# Reading a Mixed Surface: A Nanobody Against a HAD Family Phosphatase

How does a small protein hold on to a surface that is greasy in one spot and strongly charged a few steps away? That is the problem posed by this target, a HAD family phosphatase from Chryseobacterium (the sequence may be one domain of it). The binder is a nanobody, a single antibody domain that reaches its target mainly through three loops, CDR1, CDR2 and CDR3. Everything here, the structures as well as the verdicts on binding, comes from computation, and no experiment stands behind it.

The target's sequence is: MEKRRCLSKFISKPYERNKWINFFLQKLNQKQKKVGLATMGIPSSIDFILDGLNVKRFFQQITGGVEVVKGKPDPEIFLKTLDKLQIEGKDAMVVEDSIGGIKAALAAGIKVVGITTTHSKEELLDNGCFQVIDDYSHIEIG

The starting nanobody's sequence is: DVQLQESGGGLVQAGGSLRLSCAASGSTEKIYVMGWWRQAPGKEREFVARINIFGFTDLADSVKGRFTISIDSAENTLALQMNRLKPEDTAVYYCFANSLDKYWGQGTQVTVSS

The predicted pose of the binder on its target:
């Protein structure tokens, strides 16, 4: 069977201020999207958060801080995650709330949805996000 | 480092048009957003328009339908086409670029007379 081209999503910080994250991840799974997590966290912190949110099963690939030499804003973590997911940056989308993460994703050739957990909408747009949301309920999946 | 040079400002009558340009030089390969902000005398600097490297644009409500932002990739030049200008558009217009750091141009004066 020939694989469909799928738009894949990275979620850099899935846990903050959003009861909708589980619903969003289920929707991506139903649409057969590849989902990765790229985080500077260490393995124990990653597991604690993902288990606490009951969302670990949705991530096909996880890239943590121990797997990279350079941290955000360097694109290394996103490039490694793209490679693990076997997708190109032009076919992916990142959700990010940090300026360093936004710059890392843009440098990896990935378009970015900003979430207003830490920064204002205007600041996120000023740093190159093409869409900004307050929570995961309003993300348009392309 | 990034250097920004604005041009195209001037005096124009209400209803007229101007086209601003901003040439970027230096370490331009990591510029992810360019745009325009403006500052009228006695007012805070306010957002006018921005464009990112994927071509997504955003404009302030006060200029939607009148202003258009674009990038000429062959010349690495940002442009702001300003049509149907109003006296309230009178301001110094600053080119803005965001890369690893934020960069501002020196500004160009736009004056719209009644």
């Amino acid at each position: 069977m020939e694989k469909r081209r799928c738009l894949s999503k990275f979620i850099s910080k899935p846990y903050e201020r959003n009861k909708w994250i589980n619903f969003f991840l289920q929707k991506l799974n139903q649409k057969q999207k590849k989902v990765g997590l790229a985080t500077m966290g260490i393995p124990s912190s990653i597991d604690f958060i993902l288990d606490g949110l009951n969302v670990k099963r949705f991530f096909q690939q996880i890239t943590g801080g121990v797997e990279v030499v350079k941290g955000k804003p360097d694109p290394e973590i996103f490039l490694k995650t793209l490679d693990k997911l076997q997708i190109e940056g032009k076919d992916a989308m990142v959700v990010e709330d940090s300026i360093g993460g936004i710059k890392a994703a843009l440098a990896a050739g990935i378009k970015v949805v900003g979430i207003t957990t830490t920064h204002s909408k205007e600041e996120l747009l000023d740093n190159g996000c093409f869409q900004v949301i307050d929570d995961y309920s309003h993300i348009e999946i392309g | 480092d990034v250097q920004l040079q604005e041009s195209g400002g001037g005096l124009v009558q209400a209803g007229g048009s101007l086209r601003l340009s901003c040439a970027a030089s230096g370490s331009t390969e990591k510029i992810y957003v360019m745009g325009w902000w403006r500052q009228a005398p006695g007012k805070e600097r306010e957002f006018v328009a921005r464009i990112n490297i994927f071509g997504f644009t955003d404009l302030a409500d006060s200029v939607k339908g009148r202003f258009t932002i674009s990038i000429d990739s062959a010349e690495n030049t940002l442009a702001l086409q300003m049509n149907r200008l109003k006296p309230e558009d009178t301001a110094v217009y600053y080119c803005f670029a965001n890369s690893l750091d934020k960069y501002w141009g020196q500004g160009t004066q736009v004056t719209v007379s009644s």

Residues are numbered sequentially along each chain, not by an antibody scheme.

On the target, Leu106, Ala107 and Ile110 offer a nonpolar patch. Close by, Glu122, Glu123 and Asp126 carry negative charge, while Lys103 and Lys111 carry positive charge. The starting nanobody addresses the patch with Phe54 in CDR2 and Tyr32 in CDR1. Its Arg50, also in CDR2, forms salt bridges with Glu122 and Asp126. In CDR3, the Asn98 side chain hydrogen-bonds to Asn127 and to the backbone of Asp126. Each mutation below is made to the working design, the best one found up to that point.

## Phe54 to Leu

Position 54 sits in CDR2, over the nonpolar patch. Is Phe54 to Leu a mutation that raises affinity?

Yes, predicted affinity improves by a large margin, and Leu54 enters the working design. Phe54 lies against the target's Leu106, Gly109, Ile110 and Lys111, and Leu54 touches the same four. The differences are nearby: the binder's Tyr32 gains Lys103 but leaves Ala107, Phe56 gains Lys111, and Leu100 loses a backbone hydrogen bond to Lys103. Perhaps the smaller, still nonpolar leucine simply suits this patch better than a bulky aromatic ring.

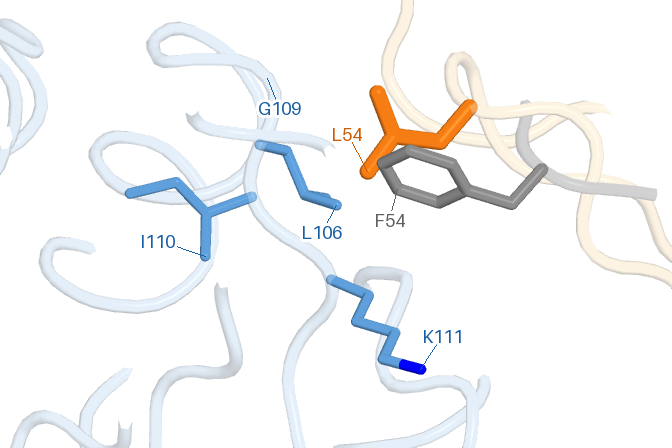
Phe54 to Leu in close-up, with the old side chain in gray, the new one in orange, and the target's Leu106, Gly109, Ile110 and Lys111 in blue. Dashes in these pictures mark polar contacts in a single prediction; the text goes by what most predictions agree on, which may be fewer bonds.

## Val33 to Ala

Val33 is in CDR1, facing Asn127 of the target. What does trimming it to alanine do to affinity?

It is predicted to lower it greatly, so the working design keeps Val33. Valine rests against Asn127; with alanine, the model no longer settles on a binding arrangement it trusts, so there are no new contacts to compare. A likely reason is lost size, since alanine has less nonpolar surface to offer.

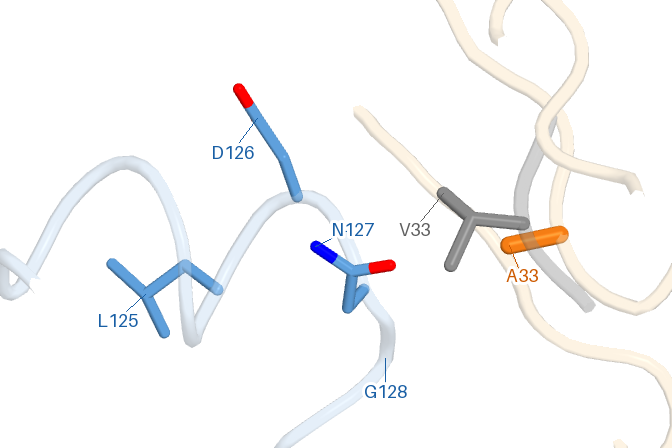
Val33 to Ala in close-up, with the target's Leu125, Asp126, Asn127 and Gly128.

## Leu54 to Val

Back to the patch, with a side chain that is still nonpolar but one carbon shorter. Which is predicted to bind more strongly, the working design or the version with Leu54 to Val?

The working design, by a wide margin, and it stays as it is. Leu54 touches Leu106, Gly109, Ile110 and Lys111, whereas Val54 keeps only the first two. The binder's Arg50 also loses its salt bridge with Glu122. Valine is probably too small to cover the whole patch.

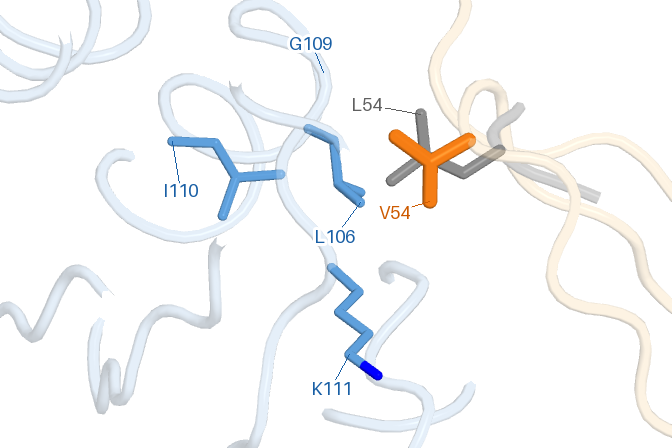
Leu54 to Val in close-up, with the target's Leu106, Gly109, Ile110 and Lys111.

## Val33 to Asn

Asparagine is close to valine in size, but polar. With the target's own Asn127 nearby, is Val33 to Asn a mutation that raises affinity?

No, it is predicted to reduce affinity severely, and Val33 remains. The valine's contact with Asn127 is not replaced by anything that can be read with confidence, because the modelled complex is no longer well defined. Since size hardly changes, the loss of nonpolar character is the likelier culprit.

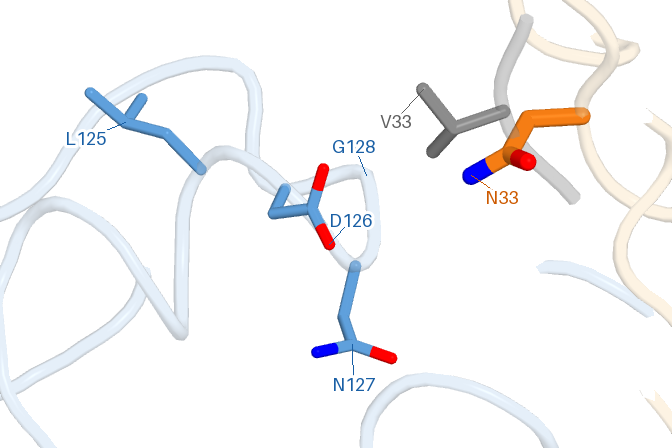
Val33 to Asn in close-up, with the target's Leu125, Asp126, Asn127 and Gly128.

## Lys30 to Arg

Lys30, in CDR1, has no steady contact with the target. What does exchanging it for arginine, another positively charged residue, do to affinity?

It is predicted to raise it, a plain gain though not a dramatic one, and Arg30 joins Leu54 in the working design. The new side chain lies against the target's Ala107. Two CDR3 contacts appear as well: Asn98 hydrogen-bonds to Lys103, and Lys102 forms a salt bridge with Glu123. Arginine keeps the charge and is somewhat larger, which may help it reach Ala107; how it relates to the CDR3 changes is not clear from the contacts.

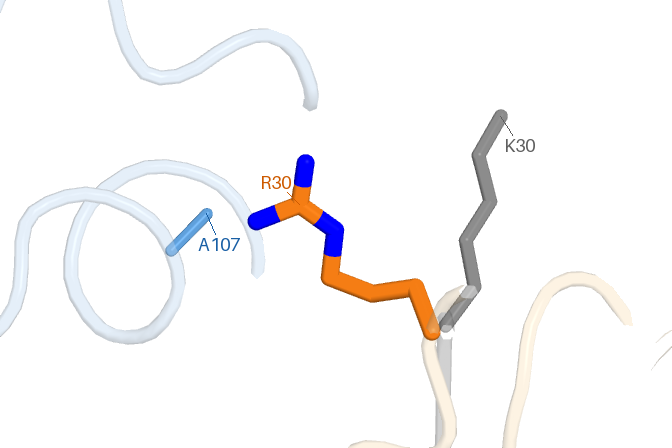
Lys30 to Arg in close-up, with the target's Ala107.

## Arg30 to Tyr

If position 30 can touch Ala107, would an aromatic residue do it too? Rank Arg30 to Tyr against the working design: which should bind more strongly?

The working design is predicted to, and by far, so Arg30 stays. Tyr30 has no steady contact with the target, and the contact with Ala107 is gone. So are the binder's hydrogen bond from Asn98 to Lys103 and its salt bridge from Lys102 to Glu123. Tyrosine is large but uncharged, which suggests that bulk alone is not enough here.

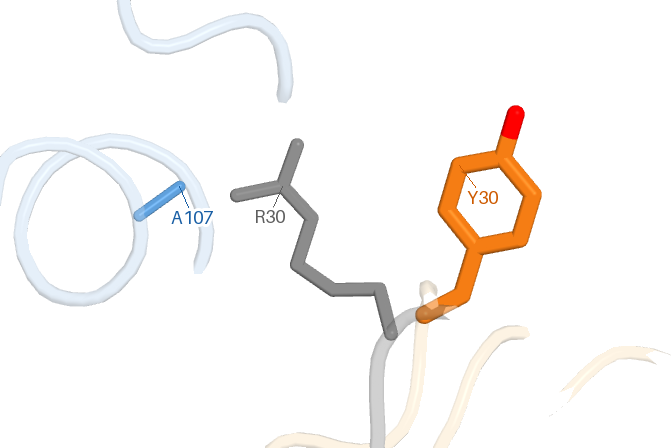
Arg30 to Tyr in close-up, with the target's Ala107.

## Arg50 to Tyr

Arg50 in CDR2 bridges to Glu122 and Asp126 and also rests against Leu125. Is replacing it with tyrosine a gain in affinity?

No, the computed affinity drops sharply, and Arg50 is kept. Tyr50 still touches Leu125, and its side chain hydrogen-bonds to the backbone of Val132, but both salt bridges are gone and the nanobody sits differently on the target. The simplest inference is that an uncharged side chain cannot answer the two acids.

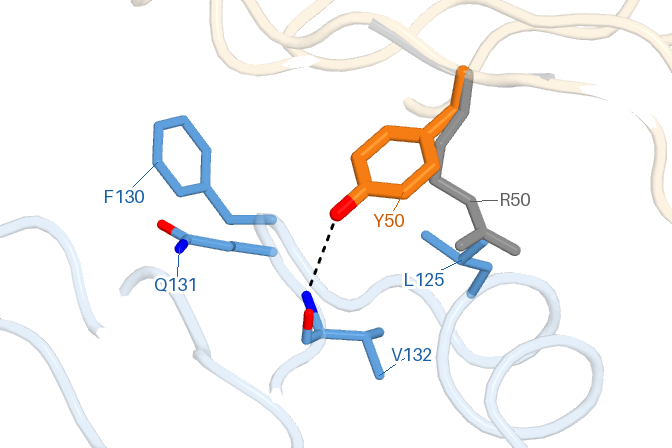
Arg50 to Tyr in close-up, with the old binder laid onto the new pose and the target's Leu125, Phe130, Gln131 and Val132.

## Phe56 to Met

Phe56, at the far side of CDR2, lies against the target's Lys111 and Phe130. What does a flexible, nonpolar methionine do to affinity in its place?

It is predicted to leave it about the same. With no gain to carry forward, the working design retains Phe56. Met56 touches the same two residues, Lys111 and Phe130, so this spot seems to accept a large nonpolar side chain whether or not it is aromatic.

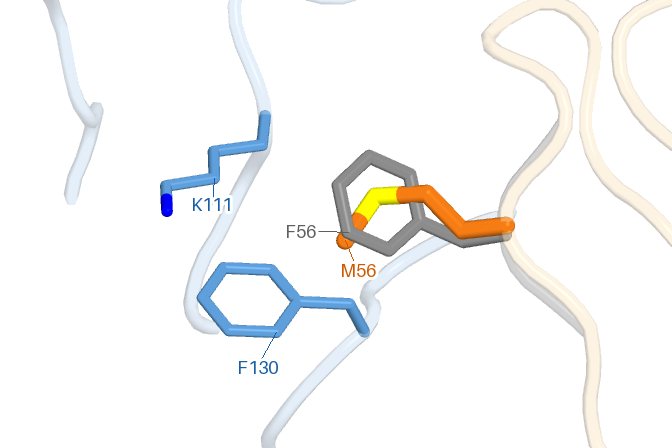
Phe56 to Met in close-up, with the target's Lys111 and Phe130.

## Asn98 to Arg

In the working design, the side chain of Asn98 in CDR3 hydrogen-bonds to Lys103, to Asn127 and to the backbone of Asp126. Which is predicted to bind more strongly, that design or one with Asn98 to Arg?

The working design, very clearly, and Asn98 stays. With Arg98 the model finds no arrangement it can stand behind, so none of the three hydrogen bonds can be counted on. Arginine is much larger than asparagine, and it brings positive charge toward Lys103, which is also positive; either could hurt.

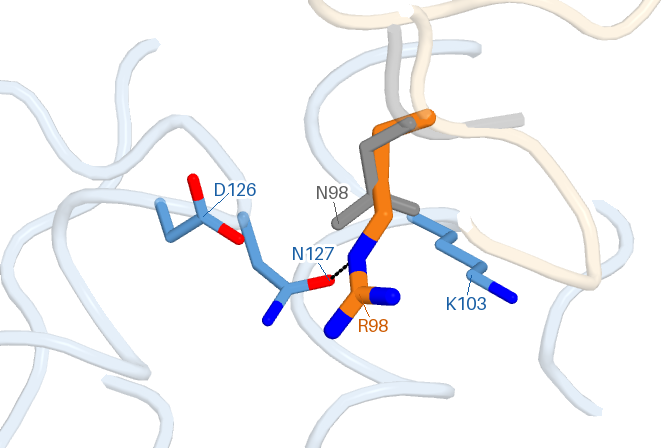
Asn98 to Arg in close-up, with the target's Lys103, Asp126 and Asn127.

## Asn98 to Tyr

Tyrosine removes the charge problem and can still form hydrogen bonds. What does Asn98 to Tyr do to affinity?

It is expected to lower it, again by a large amount, and the working design is unchanged. Here too the prediction offers no dependable pose, and asparagine's hydrogen bonds have no visible substitute. Because a neutral residue fails as well, charge cannot be the whole story, and size becomes the more general suspect.

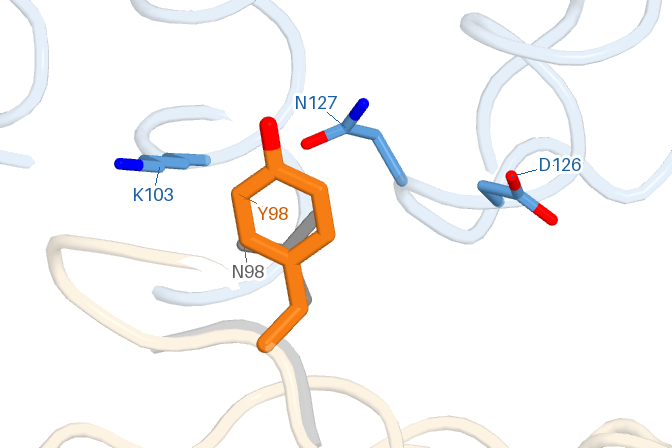
Asn98 to Tyr in close-up, with the target's Lys103, Asp126 and Asn127.

## Leu54 to Thr

Threonine is about as big as valine but carries a hydroxyl group. Is Leu54 to Thr a mutation that improves affinity?

No, it is predicted to weaken binding badly, so Leu54 holds its place. Leucine's contacts with Leu106, Gly109, Ile110 and Lys111 give way to a complex the model cannot place with confidence. Threonine is both smaller and more polar than leucine, and a largely nonpolar patch probably rewards neither.

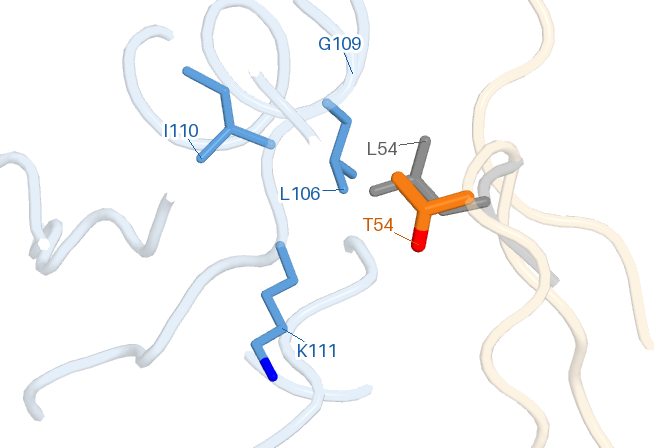
Leu54 to Thr in close-up, with the target's Leu106, Gly109, Ile110 and Lys111.

## Arg50 to Gln

Glutamine is long and polar like arginine, but neutral. Between the working design and Arg50 to Gln, which is predicted to be the stronger binder?

The working design, by a large margin, with Arg50 still in place. Arginine's salt bridges with Glu122 and Asp126 and its contact with Leu125 have no trustworthy counterpart in the variant's model. As glutamine stays polar, the missing positive charge is the natural explanation.

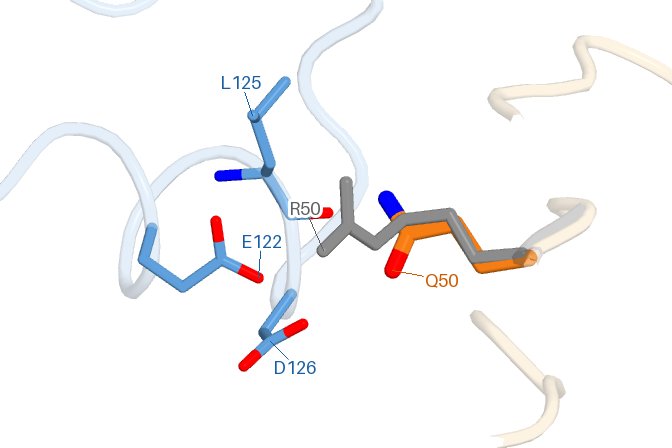
Arg50 to Gln in close-up, with the variant laid onto the earlier design's pose and the target's Glu122, Leu125 and Asp126.

## Tyr32 to Phe

This mutation removes a single hydroxyl group from Tyr32 in CDR1, which lies against Lys103 and Leu106. What does so small a change do to affinity?

It is predicted to lower it strongly, and Tyr32 stays. Phe32 keeps both contacts and even adds Ala107. Elsewhere, though, the binder's Arg30 leaves Ala107, Asn98 loses its hydrogen bond to Lys103, and Lys102 loses its salt bridge with Glu123. The hydroxyl evidently matters to the prediction, yet no listed contact shows it bonding to the target, so its role remains open.

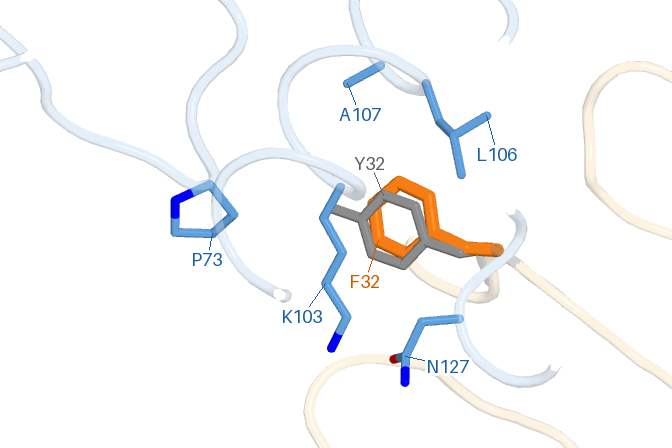
Tyr32 to Phe in close-up, with the target's Pro73, Lys103, Leu106, Ala107 and Asn127.

## Leu54 to Phe

This brings back the starting residue at position 54, now alongside Arg30. Is it a gain in affinity in this new setting?

No, predicted affinity falls by a large margin, and the working design keeps Leu54. Phe54 touches the same four residues as leucine. Around it, Tyr32 gains Ala107 and Leu100 regains its backbone hydrogen bond to Lys103, while Arg30 loses Ala107, Ile53 loses Leu106 and Phe56 loses Lys111. The bulkier ring may fit less well among its neighbors.

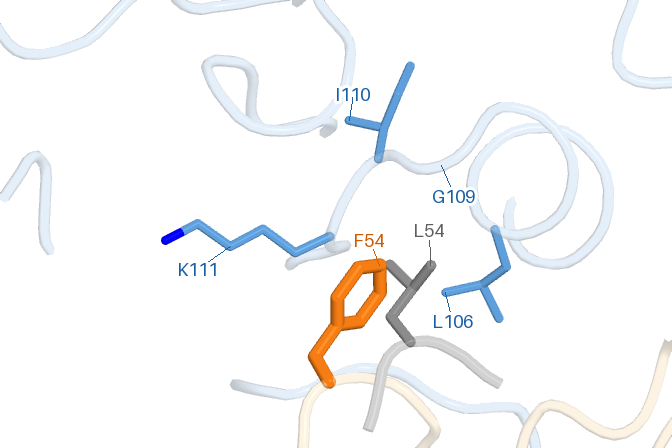
Leu54 to Phe in close-up, with the target's Leu106, Gly109, Ile110 and Lys111.

## Arg50 to Ile

Leu125 is nonpolar, so might a nonpolar residue at position 50 make better use of it? Compare Arg50 to Ile with the working design: which is predicted to bind more strongly?

The working design, and the gap is large, so Arg50 remains. The isoleucine variant yields no reliable pose, and nothing replaces the salt bridges with Glu122 and Asp126. A nonpolar side chain leaves those two acids without a partner, which probably outweighs any appeal to Leu125.

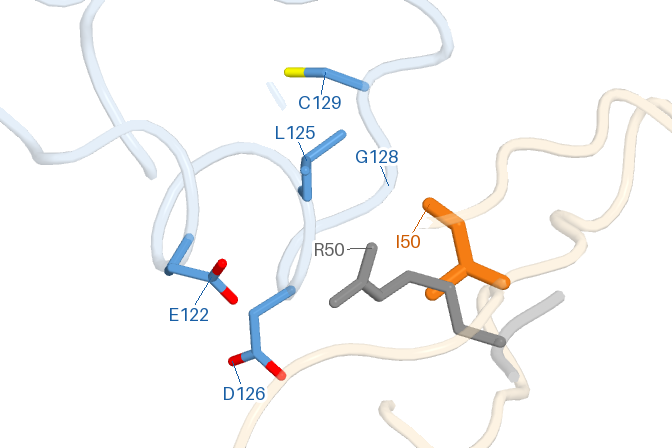
Arg50 to Ile in close-up, with the target's Glu122, Leu125, Asp126, Gly128 and Cys129.

## Ser99 to Trp

Ser99 in CDR3 meets the target through its backbone, which hydrogen-bonds to Lys103. What does a large aromatic side chain do to affinity here?

It is predicted to lower it, plainly though less drastically than many changes can, and Ser99 is retained. The backbone hydrogen bond to Lys103 survives, and the tryptophan side chain picks up no target contact of its own. The contacts do not explain the loss; they show only that the added bulk gains nothing.

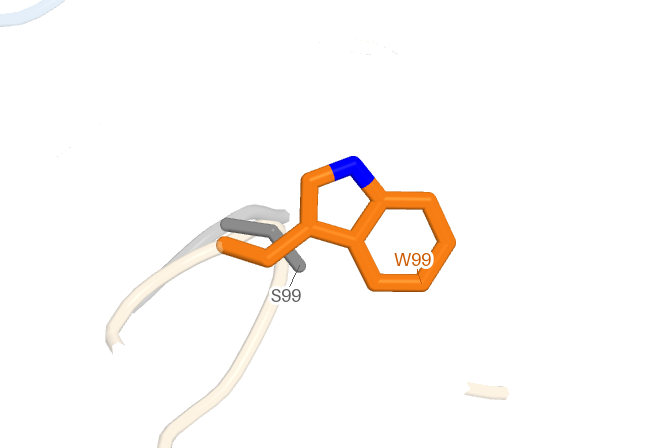
Ser99 to Trp in close-up, with no target residue close enough to be drawn.

## The best design

The best design carries two mutations relative to the start, Phe54 to Leu and Lys30 to Arg. It is predicted to bind far more strongly than the starting nanobody, though the confidence in its modelled interface is only moderate.

The final sequence is: DVQLQESGGGLVQAGGSLRLSCAASGSTERIYVMGWWRQAPGKEREFVARINILGFTDLADSVKGRFTISIDSAENTLALQMNRLKPEDTAVYYCFANSLDKYWGQGTQVTVSS

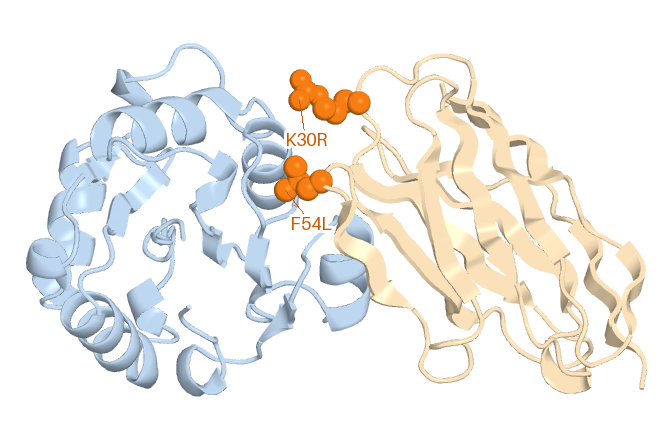
The whole final complex, with the target in pale blue, the binder in pale orange, and the side chains that differ from the start as orange spheres.

## What this target wants from a binder

The predictions favor a positive charge at position 50, facing Glu122 and Asp126. Tyrosine, glutamine and isoleucine all fail there, and what they share is the lack of that charge. At position 54, over Leu106, Gly109, Ile110 and Lys111, they favor leucine: valine and threonine are smaller, phenylalanine is bulkier, and all three are predicted to be much weaker.

Position 33, beside Asn127, favors valine over a smaller or a more polar residue. Position 98 favors asparagine, compact and able to hydrogen-bond, over the larger arginine and tyrosine. Position 30 favors arginine over lysine, and strongly over tyrosine. Position 32 favors tyrosine with its hydroxyl intact, for reasons the contacts leave unsettled.

Position 56 is more forgiving, since phenylalanine and methionine come out about equal against Lys111 and Phe130. At position 99, where the backbone makes the contact, the predictions favor a small serine over a tryptophan.

What they advise against, then, is leaving the acids unanswered, putting a polar or poorly sized side chain on the nonpolar patch, and adding bulk where asparagine or serine already serves. Keeping the same contacts is no guarantee either: phenylalanine and leucine touch the same four residues from position 54, yet are predicted to bind very differently.